Student: The target is the FlgN protein from Geobacteraceae, possibly just one domain of it. Its sequence is: MADSIPELIMALSEKGSMMDELLKLLEEEHRLIVKLDTANLETQMGKTRELFVRLERSGNLSRQLMKQLAAELGLPEAAGLSPLLPKVALPHRKTLMELQRKLLETGAALDHLMAFNRELLYGALRTVNRSLEFFGHLFSRSTTYGKAGQMLGAAPHARIICKEI

The starting design, a 71-residue minibinder, is: MLKEFEKEFKEAKKEYKRLKKEYKKSPDKYDKKKFDEWFKLLDRFFDIFKAYFSAKAFALRYDLYEAAKKK

This is the structural model for those sequences.
């Protein structure tokens, strides 16, 4: 019976450490996006993908251990830790409550940073679309050939749009 | 949100490819230096978008703190 609780504490502690590592990777990701450092960003994304694989395994383990603990405690399966806590003995319950608080806090920080990086990239995409509009306009003015140019060829050619990007 | 970004990314990349093809048909009509700089810059942006989308699409399948939630 006590076997599931120590294993769960260990699994959640390890998950917390991986989430802290991910937070650091996302902070570096932000810096690399701002600098448009594509080579280092590709390397960083490799590290992030590898960490997500580890986190997926840790999540599967944690869910398995909570299912076992619920059965040991005579409780139905639960989606999270809170329904199990009232049935856990006080020394371990306090440890699990602190882990829960820490994981929720770190998870919120991760959500915030991921949203922050996402909004940065949406802004970058808007800038790209604006530049596509400018350069697209150059082609419609500069692609006139021959006789059609009598009606259209008097248009001022080629604004230099690159500076405006 | 991620699906909308993916759609906009794909549309932008498609238009970019179309414009590159049009440029190559008649490169003498354009400022080669300015277009080469623009291509280099946009290639970098699209590399960043591709990397970001792949990583974030994977992350959406993972519940980072499900075990810690109260409900």
């Amino acid at each position: 019976m006590a076997d599931s609780i120590p294993e769960l504490i260990m699994a959640l502690s390890e998950k917390g450490s991986m989430m802290d590592e991910l937070l650091k990777l996302l902070e570096e990701e932000h810096r690399l996006i701002v600098k448009l450092d594509t080579a280092n960003l590709e390397t960083q994304m490799g590290k992030t993908r590898e960490l997500f694989v580890r986190l997926e395994r840790s999540g599967n383990l944690s869910r398995q251990l909570m299912k076992q603990l619920a059965a040991e405690l005579g409780l139905p399966e639960a989606a999270g830790l809170s329904p199990l806590l009232p049935k856990v003995a006080l020394p371990h319950r306090k440890t699990l409550m602190e882990l829960q608080r820490k994981l929720l806090e770190t998870g919120a920080a991760l959500d915030h940073l991921m949203a922050f990086n996402r909004e940065l990239l949406y802004g970058a995409l808007r800038t790209v679309n604006r530049s596509l509009e400018f350069f697209g306009h150059l082609f419609s003015r500069s692609t006139t050939y021959g006789k059609a140019g009598q009606m259209l060829g008097a248009a001022p050619h080629a604004r230099i749009i690159c500076k405006e990007i | 949100m991620l699906k909308e970004f993916e759609k906009e990314f794909k549309e932008a990349k498609k238009e970019y490819k179309r414009l590159k093809k049009e440029y190559k048909k008649s490169p003498d009509k354009y400022d080669k230096k300015k277009f080469d700089e623009w291509f280099k810059l946009l290639d970098r942006f699209f590399d960043i978008f591709k990397a970001y989308f792949s990583a974030k699409a994977f992350a959406l399948r993972y519940d980072l703190y499900e075990a810690a939630k109260k409900k």

What is the site like?

Tutor: It is mostly helical. One hydrophobic stretch of the target runs from Leu121 to Phe139, with other patches around Leu36 and Phe52, and charged residues such as Asp111 nearby. All structures and binding outcomes here are computed, not measured.

Student: Each variant mutates the reference, the best binder so far. Does E8Y/L19F/K29Q/Y30M gain or lose affinity?

Tutor: Neither; predicted affinity is conserved. The binder settles differently, with its Tyr8 hydrogen-bonding to target Asn129 and its Phe19 reaching target Phe135. However, Met30 lacks the old tyrosine's contact with target Phe139. Gains and losses may cancel, and the reference stays.

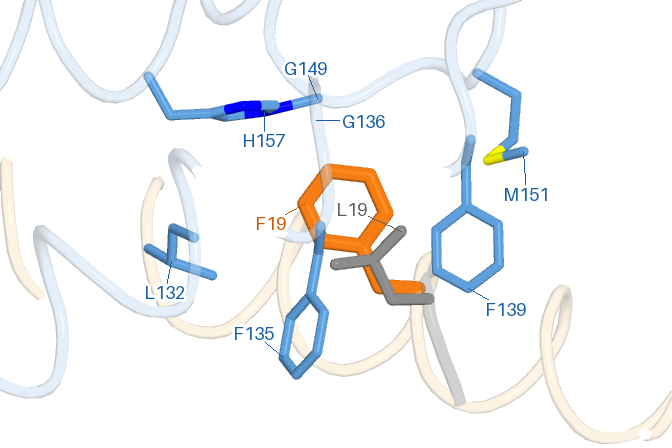
L19F near target Leu132, Phe135 and Phe139, with the old binder overlaid on the new pose, the old side chain gray, the new orange and target residues blue. In every panel, a dashed line is a polar contact in that particular model; the text follows the consensus of the predictions, so the two can differ.

Student: Which binds more tightly, W38E or the reference?

Tutor: They look equivalent in the prediction. In the binder's second helix, glutamate keeps tryptophan's hydrogen bond to target Ser131 and its contact with Phe135, but gives up Leu132. The large ring seems dispensable here.

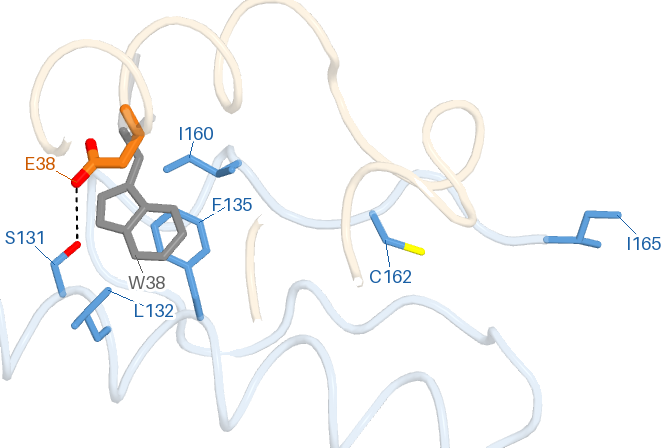
W38E beside target Ser131, Leu132 and Phe135.

Student: Does F45Y bind less well?

Tutor: No, it is predicted to bind better, and becomes the reference. Both rings, on the second helix, lie against target Leu36, Ala124 and Val128. The added hydroxyl is the only change, but the contacts don't reveal why it helps.

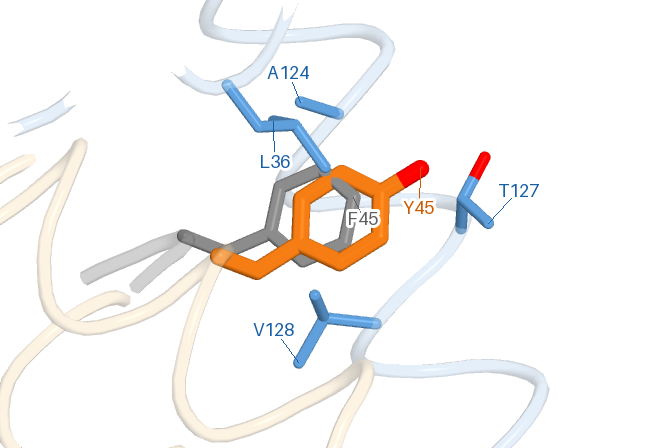
F45Y among target Leu36, Ala124, Thr127 and Val128.

Student: Does A55Q gain or lose affinity?

Tutor: Neither, as modelled. The binder's alanine touches target Met45, whereas glutamine finds no lasting partner and the binder repositions. That small contact apparently matters little.

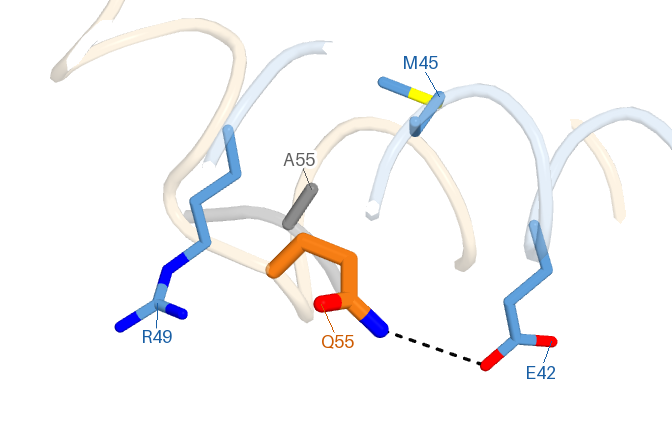
A55Q near target Glu42, Met45 and Arg49.

Student: How does K69L compare with the reference?

Tutor: Their predicted binding is similar. The lysine, in the binder's third helix, forms a salt bridge with target Asp111, while leucine only grazes Leu104, Gly107 and Leu110. The bridge seems expendable, perhaps because water competes for such charges.

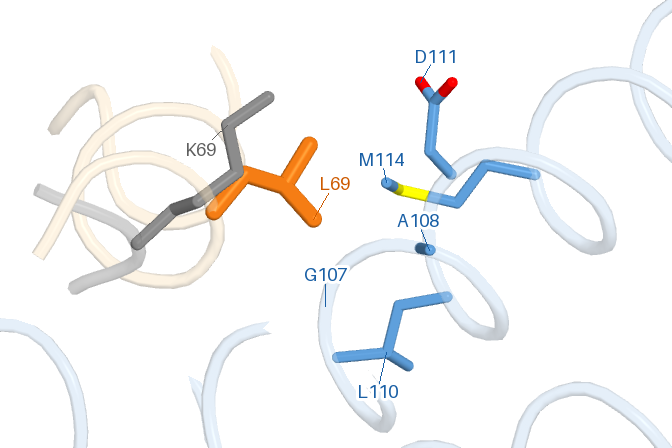
K69L near target Gly107, Leu110 and Asp111.

Student: Does Y16F/Y30S/I48S/Y65R bind less well?

Tutor: Yes, predicted binding weakens, so it is dropped. Binder Phe16 still meets target Leu132, but Ser30 loses Phe139, and Ser48 hardly reaches Leu36, Thr38 and Leu41, where isoleucine nestles. Binder Arg65 lacks tyrosine's hydrogen bond to target Asp111 and its contact with Met114. Lost hydrophobic coverage is a plausible cause, though no single mutation can be blamed.

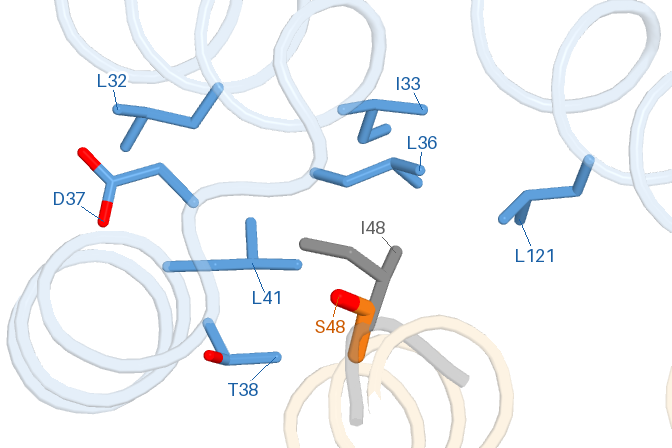
I48S beside target Leu36, Thr38 and Leu41.

Student: Does K70E gain or lose affinity?

Tutor: Computed affinity holds steady. Either side chain, at the binder's tail, only brushes the target loop around Ala79, which probably explains why reversing the charge matters so little.

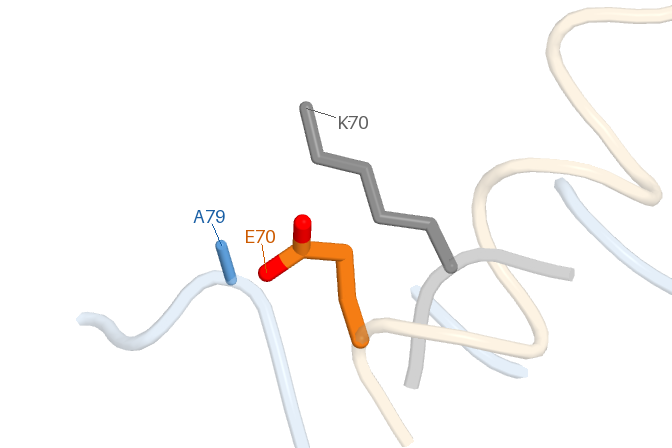
K70E near target Ala79.

Student: Which is tighter, Y30F/F35Y/Y45W/D47G or the reference?

Tutor: Neither stands out in the prediction. Binder Phe30 adds target Ser142, and Trp45 extends to Ile161 and Cys162. Meanwhile binder Tyr35 loses target Leu138, and Gly47 largely lets go of Thr38. The larger ring fits at position 45, but the combination offers no advantage.

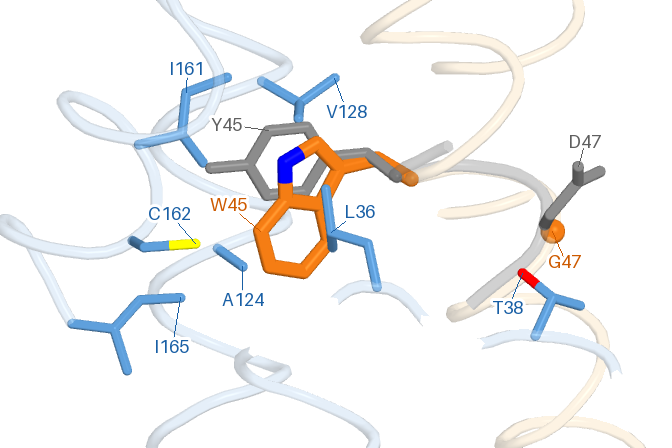
Y45W/D47G near target Leu36, Thr38, Val128, Ile161 and Cys162.

Student: Does K34F/F53I/A55Q/Y65W bind less well?

Tutor: No, modelled binding improves, and all these mutations carry forward. The binder adjusts its position, and its Trp65 retains the hydrogen bond to target Asp111 and contact with Met114 while reaching Met19, Phe52, Leu55, Gly107 and Leu110. Tryptophan suits such a spot, offering a broad nonpolar face and an NH donor. Binder Phe34 meets target Phe135, where lysine has no steady partner. Binder Gln55 touches target Met45, and position 53 stays off the interface. The new aromatics are likely contributors, but neither is tested alone.

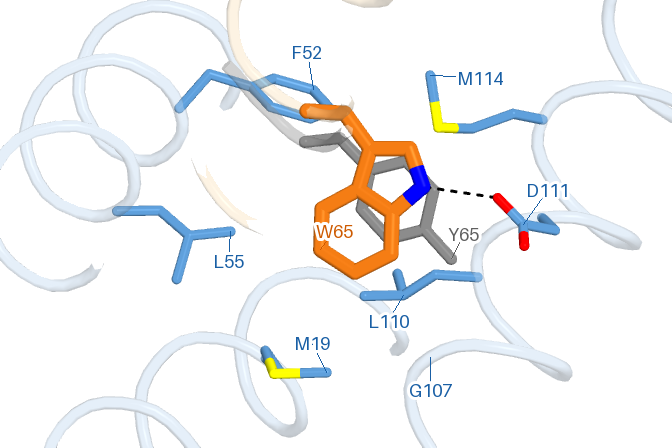
Y65W among target Met19, Phe52, Leu55, Leu110, Asp111 and Met114.

Student: Does E22R/F34V/R44A/L64F gain or lose affinity?

Tutor: Neither is predicted. Binder Arg22 and Val34 preserve contacts with target Phe139 and Phe135, while Ala44 forfeits arginine's hydrogen bonds to the backbone of target Lys35 and Leu36. In a shifted arrangement, binder Phe64 enters the target's Met19 and Leu55 patch, and binder Trp65 loses target Phe52. The neighbouring rings may be competing for one surface.

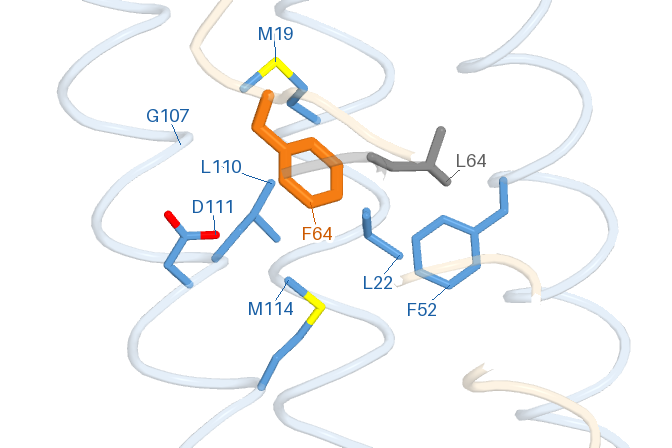
L64F near target Met19, Leu22, Phe52 and Met114, with the old binder overlaid on the new pose.

Student: Compare K29L/Y30F/A51L/K71V with the reference. Which binds more tightly?

Tutor: The variant does, by prediction, and takes over as the reference. Binder Leu51 spans target Leu41, Glu42 and Met45, a surface that alanine scarcely reaches. In the binder's loop, Leu29 settles against target Thr143, and Phe30 adds Ser142 to its Phe139 contact. Terminal Val71 makes less contact than lysine, losing target Arg63. Better nonpolar filling may explain the gain, though the credit can't be divided.

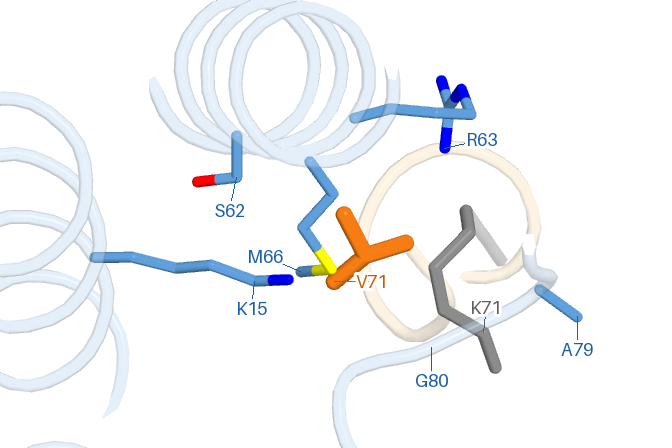
K71V near target Lys15, Arg63, Met66, Ala79 and Gly80.

Student: Does M1L/E8D/Y23L/F30L bind less well?

Tutor: Yes, it is expected to, and the reference stays. Binder Leu1 keeps its backbone hydrogen bond to target Tyr122 but loses Arg118, and the shorter Asp8 falls back from Leu125. Binder Leu23 still touches target Phe139, whereas Leu30 loses both Phe139 and Ser142. Binder Tyr52 also loses its hydrogen bond to target Glu29. Shorter reach may be the common problem.

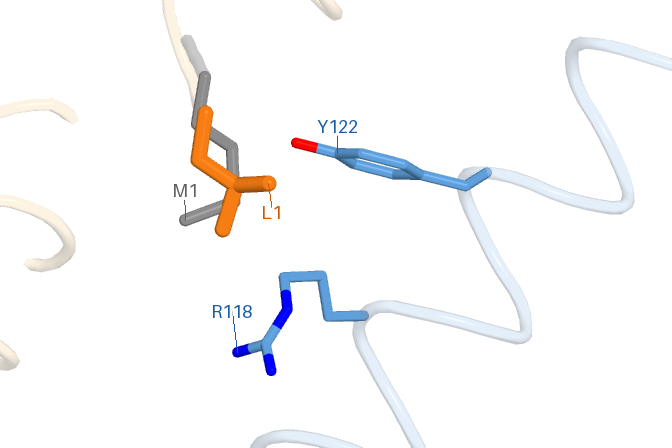
M1L beside target Arg118 and Tyr122.

Student: Does F5V/R61F/W65F/A67P gain or lose affinity?

Tutor: It loses predicted affinity and is set aside. Binder Val5 keeps target Tyr122 but misses Leu121 and Leu125. Phe61 reaches target Met114 at the cost of arginine's salt bridge with Glu29. Phe65 cannot hydrogen-bond to target Asp111 and covers less of the surrounding patch. Pro67 loses target Glu56 and may strain the binder's helix. Any of these could contribute.

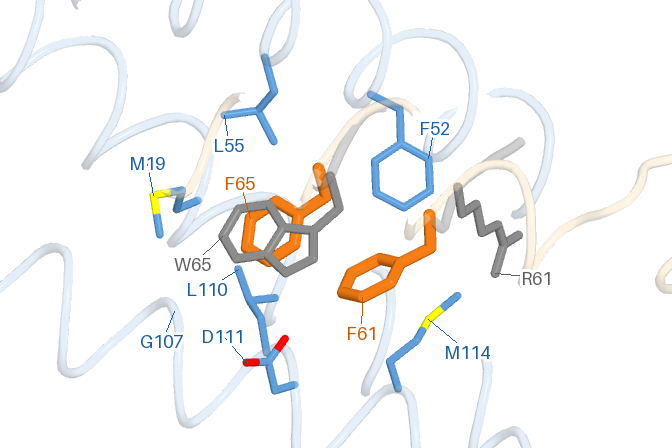
W65F/R61F near target Met19, Phe52, Leu110, Asp111 and Met114.

Student: Which binds more tightly, E22Y/I48Y/L51K/K69E or the reference?

Tutor: The reference, by a wide predicted margin. Binder Glu69 puts a negative charge beside target Asp111, replacing attraction with repulsion. Lys51 pairs with target Glu42 but abandons Leu41 and Met45. Tyr22 and Tyr48 gain contacts, yet as Tyr48 reaches target Ile33, binder Tyr52 loses Ile33 and Glu29. Since leucine is tolerated at position 69, repulsion, crowding or lost hydrophobic contact are likelier causes than the missing bridge.

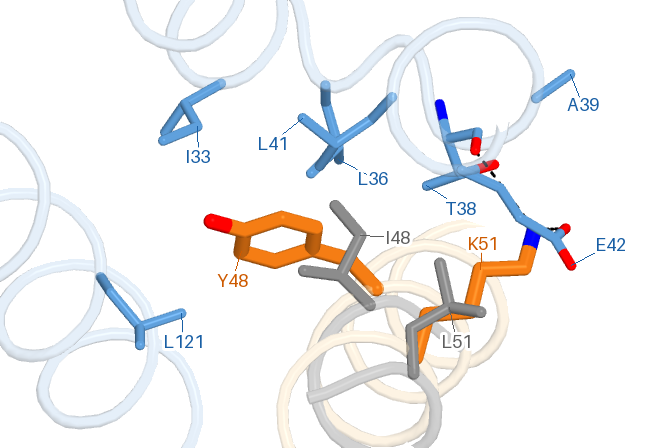
I48Y/L51K near target Ile33, Leu36, Leu41, Glu42 and Leu121.

Student: Does Y16F alone bind less well?

Tutor: No, just as well in the prediction. Either ring on the binder's first helix rests on target Leu132, so the hydroxyl appears unnecessary. That also suggests the other mutations caused the loss in Y16F/Y30S/I48S/Y65R.

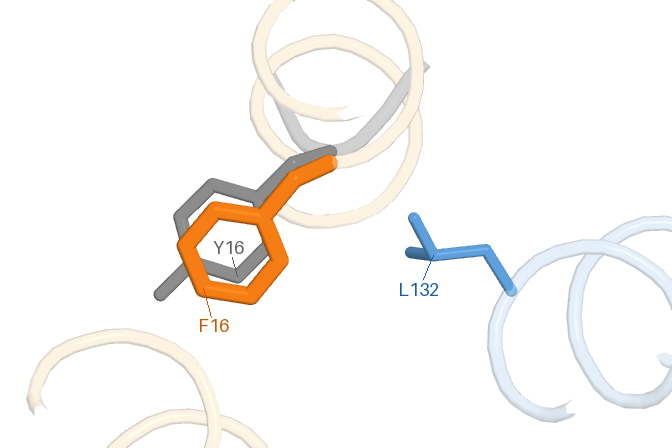
Y16F beside target Leu132.

Student: Does L41G/F46V/F49D/L60Q gain or lose affinity?

Tutor: Predicted affinity falls sharply. Binder Phe49 covers target Leu121, Ala124, Leu125 and Val128. Aspartate retains only Leu125, hydrogen-bonding to its backbone, and brings a charge onto an oily surface. Binder Gly41 loses target Ile161, Gln60 recedes from Arg49, and Val46 still meets Val128. F49D is the natural suspect, although glycine could also loosen the second helix.

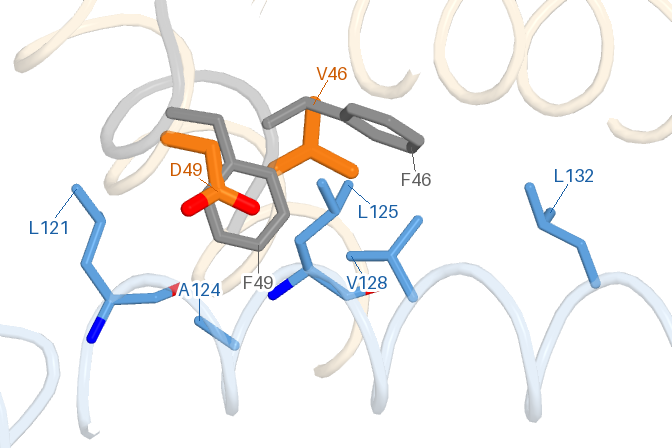
F49D/F46V near target Leu121, Ala124, Leu125, Val128 and Leu132.

Student: How does A12I/L29K/F49V/F58L compare with the reference?

Tutor: Its predicted binding is far poorer, and no reliable bound arrangement emerges, so there are no new contacts to read. In the reference, binder Phe49 and Phe58 both touch target Leu121, Leu29 meets Thr143, and Ala12 sits near Leu125 and Leu132. Shrinking both aromatics might leave gaps, while isoleucine might crowd its neighbours, but the cause remains uncertain.

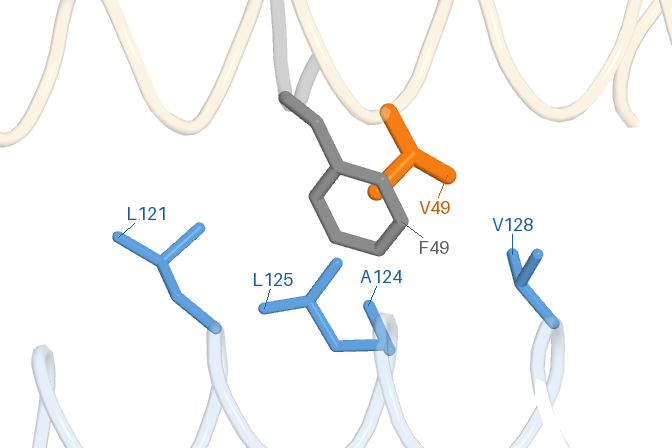
F49V near target Leu121, Ala124, Leu125 and Val128.

Student: Does M1W bind less well?

Tutor: No, it is modelled to bind about equally. Tryptophan at the binder's start touches target Arg118 and Tyr122, as methionine does, but without the backbone hydrogen bond. Extra bulk brings no evident benefit, and the reference stays.

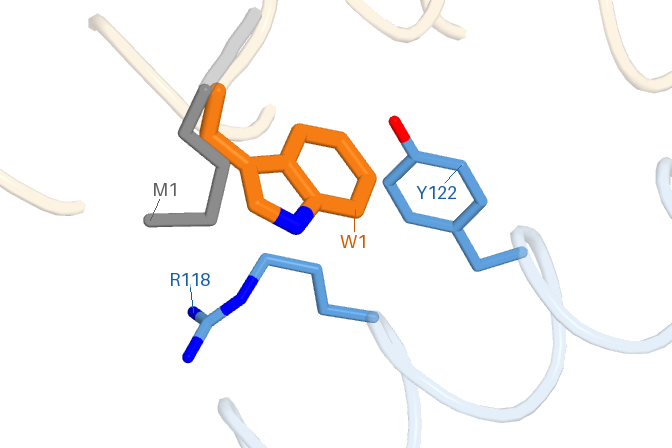
M1W beside target Arg118 and Tyr122.

Student: Which design is best overall?

Tutor: The one combining F45Y, K34F/F53I/A55Q/Y65W and K29L/Y30F/A51L/K71V. It is predicted to bind far better than the start, with a confidently modelled interface. Its sequence is: MLKEFEKEFKEAKKEYKRLKKEYKKSPDLFDKKFFDEWFKLLDRYFDIFKLYISQKAFALRYDLWEAAKKV

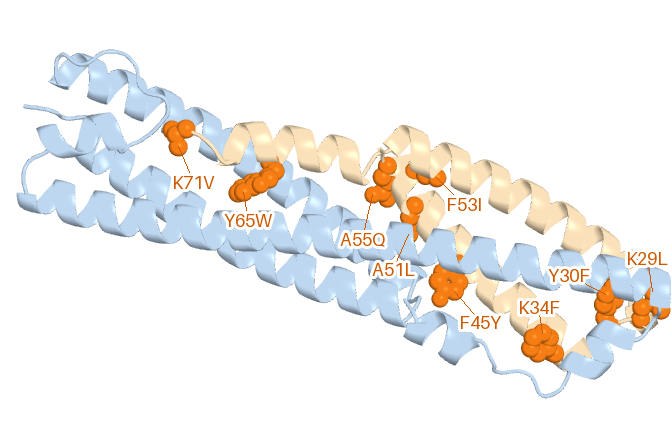
The final complex, with the target pale blue, the binder pale orange and side chains that differ from the start as orange spheres.

Student: What does this target want from a binder?

Tutor: The predictions favor broad hydrophobic coverage of the target's Leu121 to Phe139 stretch, using binder Phe5, Phe49 and Phe58 at one end and Phe30 with neighbouring nonpolar residues at the other. Between them, tyrosine beats phenylalanine at binder position 45, the only gain traced to a single mutation.

Elsewhere, they favor binder Ile48 and Leu51 around target Leu41, and Trp65, which both covers the target's Phe52 patch and hydrogen-bonds to Asp111. In the best design, binder Tyr52 and Arg61 also pair with target Glu29. Binder positions 1, 16, 38, 55 and 70 tolerate the single substitutions tried.

The warnings come from combined mutations, so they are less certain. The predictions argue against small or charged residues at binder position 49, serine or tyrosine at 48, lysine at 51, replacing Trp65, and a negative charge facing target Asp111.